# Reading an antibody interface with a prolyl isomerase

The target is a peptidyl-prolyl cis-trans isomerase from Bacteroidota.

Target sequence: MSGKIEAQKTAGAAFMAENISKPGVKELPGGIQYEVIKEGTGAMPLVSESVKAHYKGTLLDGKEFDNSFKRGQPFTAPLRALIKGWQVALPMMKEGSHWRLWIPSDLAYGDRGAGNDIPGGATLVFEVELLEVVK

Starting Fv, with heavy chain (HC) and light chain (LC) each numbered sequentially: VH: QVQLVQSGAEVKKPGASVKVSCKASGYTFTKYYIHWVRQAPGQGLEWMGYIIPSDGKTNYHQNFKDRVTMTRDTSISTAYMELSRLRSDDTAVYYCARSPGYLTESFALDPWGQGTTVTVSS VL: DIVMSQSPSSLSASVGDRVTITCKSSQSIYDDLFEKYRLAWYQQKPGKSPKLLIYWADILQSGVPDRFSGSGSGTDFTLTISSLQPEDFATYYCQQSLSGITFGQGTKLEIK

Here is the predicted structure of the unmutated complex.
Amino acid sequence: MSGKIEAQKTAGAAFMAENISKPGVKELPGGIQYEVIKEGTGAMPLVSESVKAHYKGTLLDGKEFDNSFKRGQPFTAPLRALIKGWQVALPMMKEGSHWRLWIPSDLAYGDRGAGNDIPGGATLVFEVELLEVVK
Amino acid sequence: QVQLVQSGAEVKKPGASVKVSCKASGYTFTKYYIHWVRQAPGQGLEWMGYIIPSDGKTNYHQNFKDRVTMTRDTSISTAYMELSRLRSDDTAVYYCARSPGYLTESFALDPWGQGTTVTVSS
Amino acid sequence: DIVMSQSPSSLSASVGDRVTITCKSSQSIYDDLFEKYRLAWYQQKPGKSPKLLIYWADILQSGVPDRFSGSGSGTDFTLTISSLQPEDFATYYCQQSLSGITFGQGTKLEIK
């Protein structure tokens, strides 16, 4: 295992161990943590369905790798096509919700990473607004 | 709408180079990969490589790595593919195509540009 | 390179028929991280660019008619058109993306 990947995993594990103790932070299967910023009132998506959402993604140090709000266009996709962390978390969200998610690397991009912005072993932070469950 | 628009047809002699452009619109150019795929007359599809527009990192298929250069200009949302030392068997339609970035890295190609015909003949 | 072998090379069918095209990879194309096969299907009409139909082996691309479906596991994959329409005659390609990208040689579908 690369020393850089191990450093990312170690930093992520340490962060998550402290983060779970913060008020309002809860855990989902696989070690995902979340915080409700706004609770919606609509339906919860099935993993077999599509979602329309706005999101902002950052590394633990706050470095942003993507932001649909800046693009002015929501993201729409089948949940089954997305990283595993979203497949676990979004079915727990009601339409209209705004959550913050902390997703461990093994439910995101693992040791491989993605593009130039997401190193291997990285824990990812998302703010997600679930706008619509698309049947 | 998401669109990739390529430069026009080229006729070249053996030994020359060709540079094809691919202008993207309707999405954030730096958040998706751009691939180049070619198709010789009556033949199937052959992947040449991709470029990551945010920093210009490339991944070339081994068959092309000594002759292909992929670049981009993020200020005009345009990717380029240059193929040097052309041979008659480089005659093909050259496509650019996009693959997803973050959240899903499927490397499924959508959309494709309209294609650029490159003819190499003496 | 991972070789993608399609069969048949060509076939003729009538409007309304169920059509099945197969694609076999020379080795596994399973992505352990996404827990899915890195397999896509494309349709290409003469003189036109390819059009994505299916990705992750069985996920239908947005805007593609639901008469198209994908399936498969291991190294064997199938594209199915449940009720062939006149606009479906084309050449179809499978594609793997586990190790680089390679395409099958294509299957030409002709309408009787």

Every structure and outcome here is a computational prediction, untested by experiment.

## CDR-L1 and the target's arginines

Step 1, LC D31N, changes an aspartate that forms a salt bridge with target R112. The predicted verdict: a greatly impaired binder. The variant cannot be placed reliably on the target, so its contacts are unknown. Asparagine keeps roughly the same shape, which suggests that the charge matters.

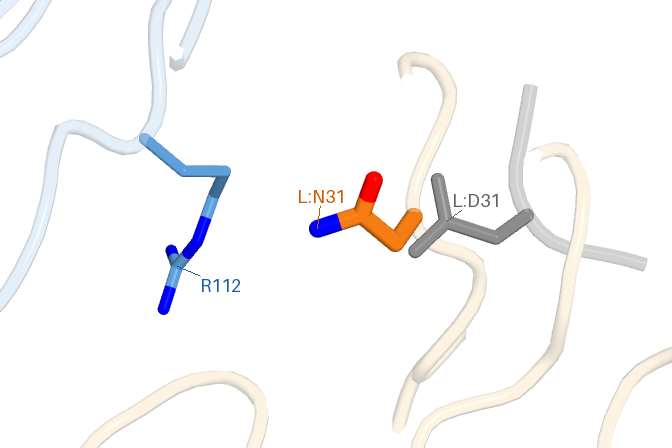
LC D31N beside target R112, with the old side chain gray, the new one orange and the target blue. These views use one predicted model apiece and draw its polar contacts as dashes; the text follows the consensus of the predictions, so the two can differ.

Step 2, LC K36Q, replaces a lysine that hydrogen-bonds to the backbone of target R80 and rests near its positive charge. In summary, a predicted improvement, and this variant becomes the incumbent, the design that further changes build on. Glutamine keeps the backbone bond and adds another to R80, probably trading repulsion for a favorable polar contact.

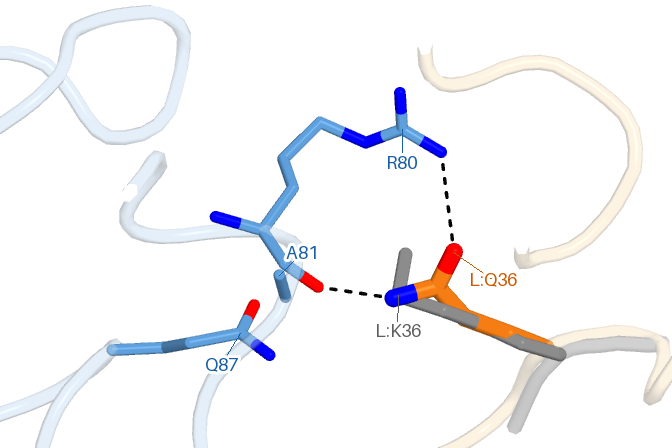
LC K36Q with target R80, A81 and Q87.

## The heavy-chain loops

Step 3 is HC L103Y in CDR-H3. The leucine sits in a pocket of target Y55, F75, I83, W86 and F126, while its backbone hydrogen-bonds to I83 and Y109. Following the change, modelled binding is far weaker. Tyrosine touches only target F75 and L82 and loses both bonds, suggesting that it is too large to seat properly.

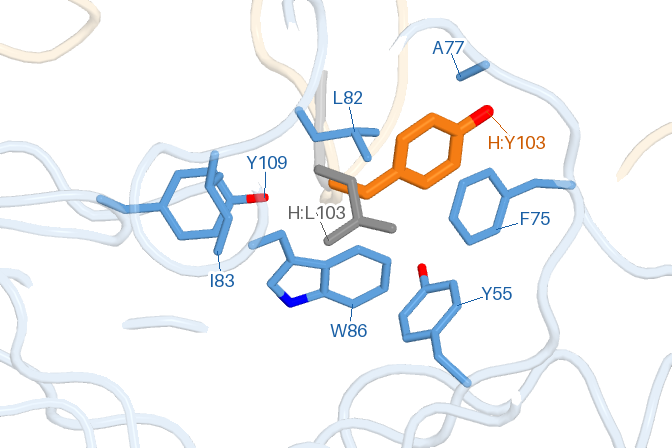
HC L103Y among target Y55, F75, L82, I83 and W86.

Step 4, HC Y102R, alters the neighboring tyrosine, which contacts target F65, D66, A114 and I118 and hydrogen-bonds to D117. Against the incumbent, it ranks about equally for predicted binding. Arginine gives up target F65 but forms a salt bridge with D117, plausibly an even trade. Tyrosine stays.

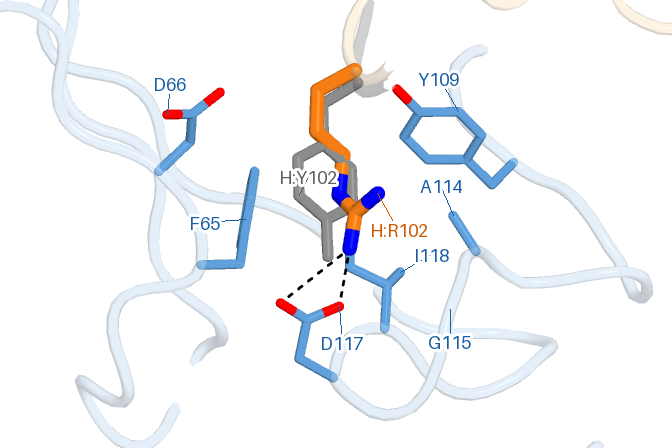
HC Y102R with target F65, D66, D117 and I118.

Step 5, HC D55L, replaces a CDR-H2 aspartate hydrogen-bonded to target N116. It is worth a look because it impairs predicted binding. Leucine still touches N116 but cannot make that bond, a possible cause of the loss, although new salt bridges appear elsewhere.

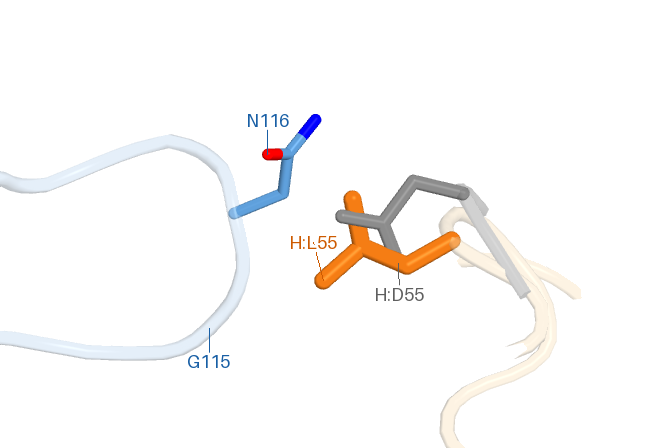
HC D55L beside target G115 and N116.

Step 6, HC L103V, returns to the leucine in the aromatic pocket. The computed verdict: an impaired binder. Valine keeps both backbone bonds and touches target Y55, L82 and W86, but loses its packing against F75, I83 and F126. With tyrosine apparently too large and valine too short, the pocket seems selective for size and shape.

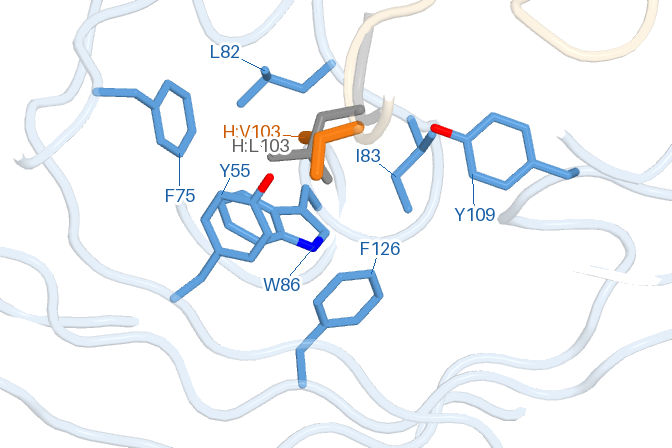
HC L103V among target Y55, F75, W86 and F126.

## The light-chain face

Step 7, LC W56M, changes a CDR-L2 tryptophan lying against target A81. The result is a predicted setback. Methionine still touches A81, so the local contacts offer little explanation. HC T28 and HC Y102 lose contacts, hinting that the ring helps orient the Fv.

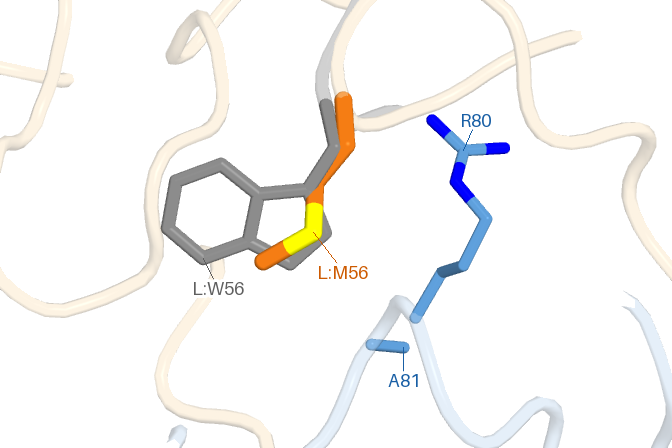
LC W56M with target R80 and A81.

Step 8, LC D58Y, replaces the CDR-L2 salt-bridge partner of target R80. After this change, the Fv is expected to bind more weakly. Tyrosine finds no lasting contact, and LC Q36 loses a hydrogen bond to R80. The aspartate may both attract and position that arginine.

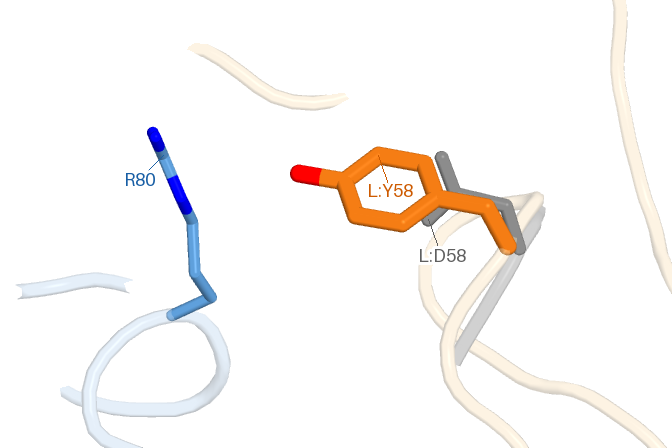
LC D58Y beside target R80.

Step 9, LC Y55N, alters a framework tyrosine resting on target A81. Benchmarked against the incumbent, it ranks lower for computed binding. Asparagine makes no consistent contact with the target, presumably because it is too short.

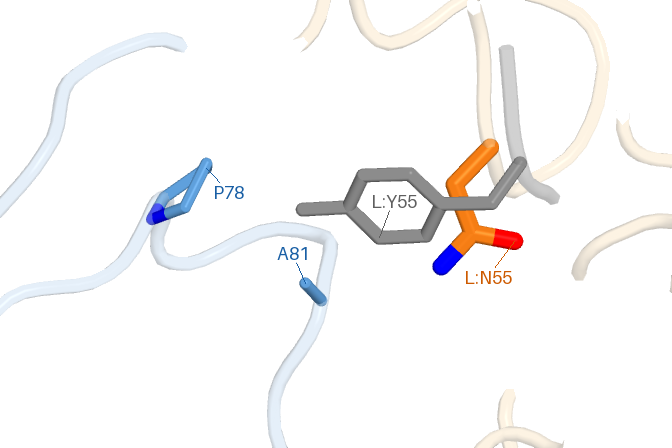
LC Y55N with target P78 and A81.

Step 10, LC L33G, removes a CDR-L1 side chain that lies across target D106, A108, Y109, G110 and R112. It deserves attention because it weakens modelled binding. Glycine only grazes the target, so lost packing, perhaps with a looser loop, is the likely cost.

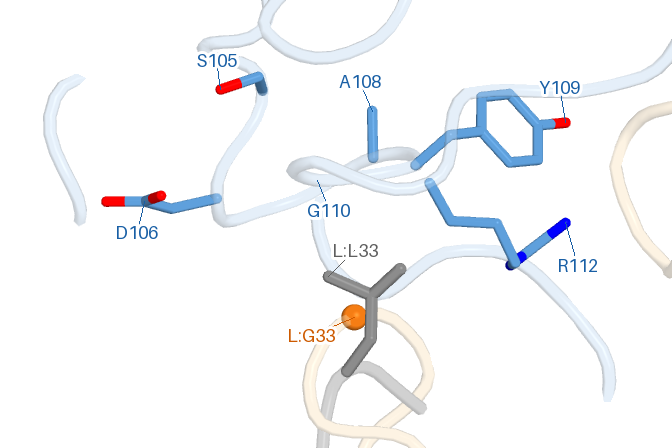
LC L33G with target D106, A108, Y109, G110 and R112.

Step 11, LC Q36Y, revisits the glutamine bonded to the backbone and side chain of target R80. The predicted verdict: a much poorer binder. Tyrosine leans on R80 without either bond. Avoiding positive charge here is apparently not enough, and hydrogen-bond geometry probably counts too.

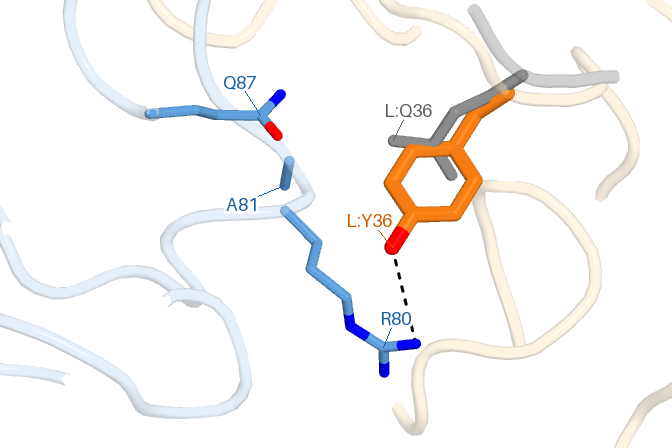
LC Q36Y with target R80, A81 and Q87.

## Around target Y109 and R80

Step 12, HC E105V, changes a CDR-H3 glutamate that only brushes target Y109 and G113 to G115. In summary, a neutral change in the prediction, and it is not kept. Valine packs against Y109 while LC L33 loses target A108, so small effects may cancel.

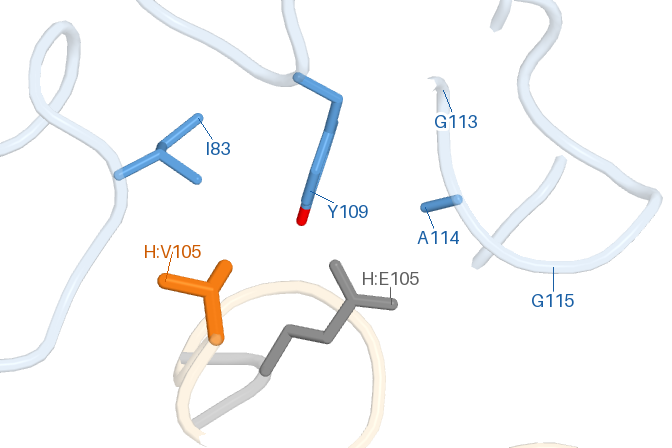
HC E105V near target Y109, G113, A114 and G115.

Step 13, LC D31Y, again replaces the aspartate paired with target R112. Following the change, predicted binding is far weaker. Tyrosine lies against R112, but the salt bridge is gone. Two very different neutral residues now fare alike, strengthening the case for negative charge.

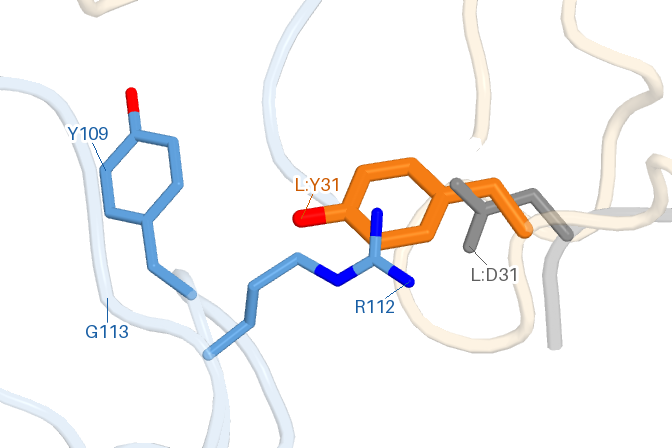
LC D31Y with target Y109, R112 and G113.

Step 14, LC I59W, changes a CDR-L2 isoleucine touching target R80 and A81. It ranks far below the incumbent for predicted binding. No dependable bound structure emerges, so crowding by the large ring is only a guess.

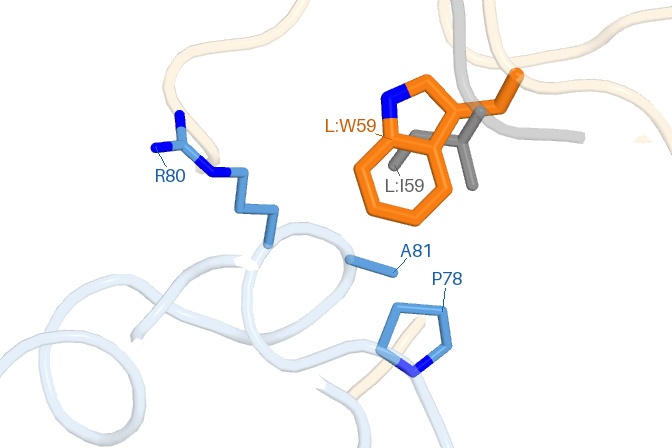
LC I59W with target P78, R80 and A81.

Step 15, HC E105Q, neutralizes the glutamate that skims target Y109. It is worth noting because it leaves computed binding about the same. Like valine, glutamine packs against Y109 while contacts slip elsewhere. The charge appears dispensable, and the incumbent stands.

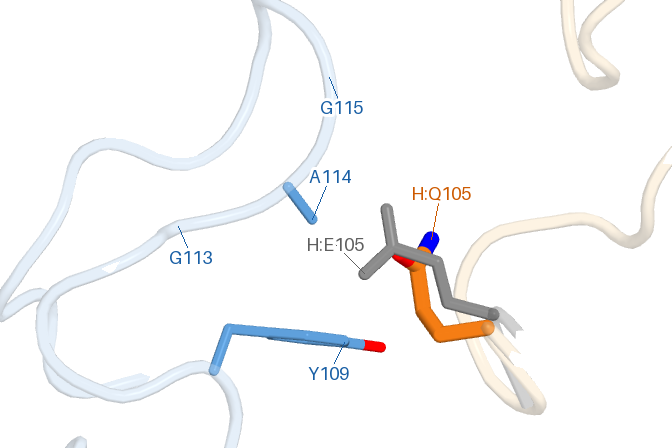
HC E105Q near target Y109, G113, A114 and G115.

## The target loop from A114 to N116

Step 16, HC K57T, shortens a CDR-H2 lysine in marginal contact with target N116. The modelled verdict: an equivalent binder, so lysine stays. Threonine gains a hydrogen bond to N116, which may do little more than replace one to water.

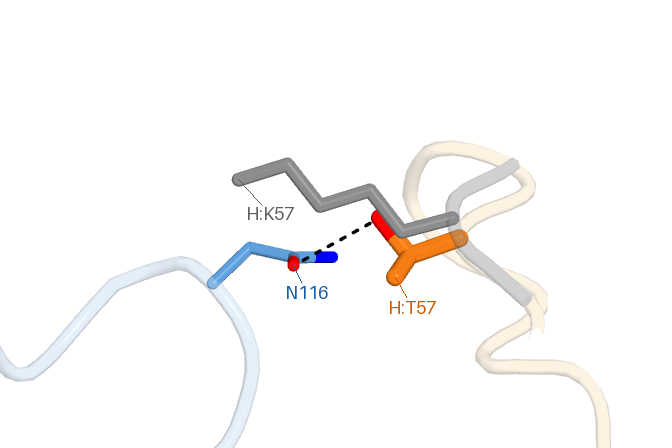
HC K57T beside target N116.

Step 17, HC G101I, adds a side chain at a CDR-H3 glycine that scarcely reaches target Y109. The result is a large predicted improvement and a new incumbent. Isoleucine packs against target A114 and G115, and HC T104 and LC W56 gain hydrogen bonds to the backbone of target A81. Filling unused space probably seats the Fv better, outweighing losses that include the bond from HC D55 to target N116.

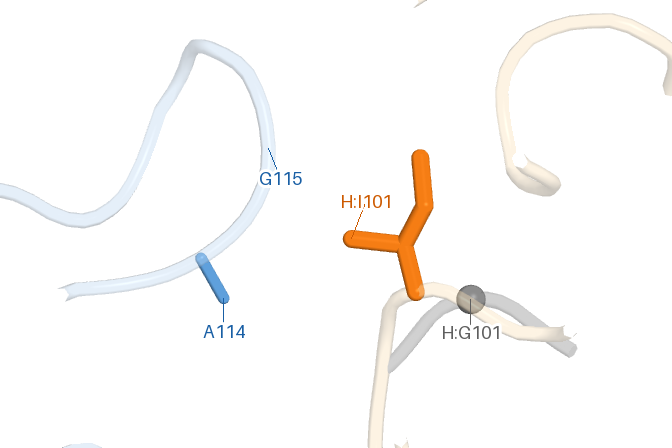
HC G101I with target A114 and G115.

## The whole interface

The best design of the series carries LC K36Q and HC G101I and ranks far above the start for predicted binding.

Its sequence: VH: QVQLVQSGAEVKKPGASVKVSCKASGYTFTKYYIHWVRQAPGQGLEWMGYIIPSDGKTNYHQNFKDRVTMTRDTSISTAYMELSRLRSDDTAVYYCARSPIYLTESFALDPWGQGTTVTVSS VL: DIVMSQSPSSLSASVGDRVTITCKSSQSIYDDLFEQYRLAWYQQKPGKSPKLLIYWADILQSGVPDRFSGSGSGTDFTLTISSLQPEDFATYYCQQSLSGITFGQGTKLEIK

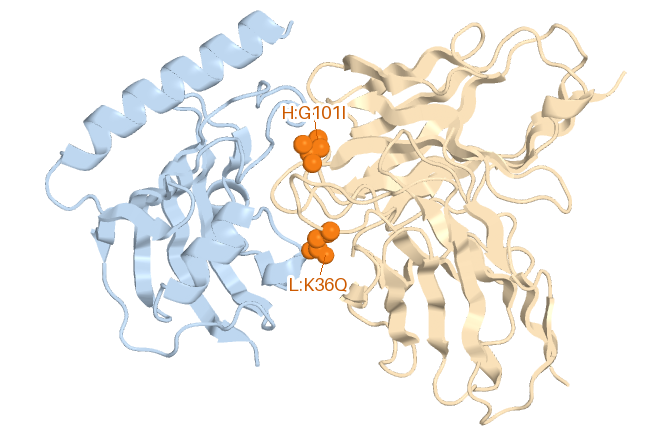
The whole complex, with the target pale blue, the binder pale orange and the side chains from LC K36Q and HC G101I as orange spheres.

The predictions favor a CDR-H3 that fits closely, with leucine at HC 103 for the aromatic pocket and isoleucine at HC 101 against target A114 and G115. They prefer aspartate to leucine at HC 55, while HC 57, 102 and 105 tolerate the replacements tried.

On the light chain, they favor aspartates at LC 31 and LC 58 for target R112 and R80, respectively, and a neutral, hydrogen-bonding glutamine at LC 36. Packing is best served by leucine at LC 33, aromatic rings at LC 55 and LC 56, and isoleucine at LC 59.

They disfavor removing those light-chain acids, placing positive charge beside target R80, trimming side chains that already pack well, and putting bulky rings at HC 103, LC 36 or LC 59.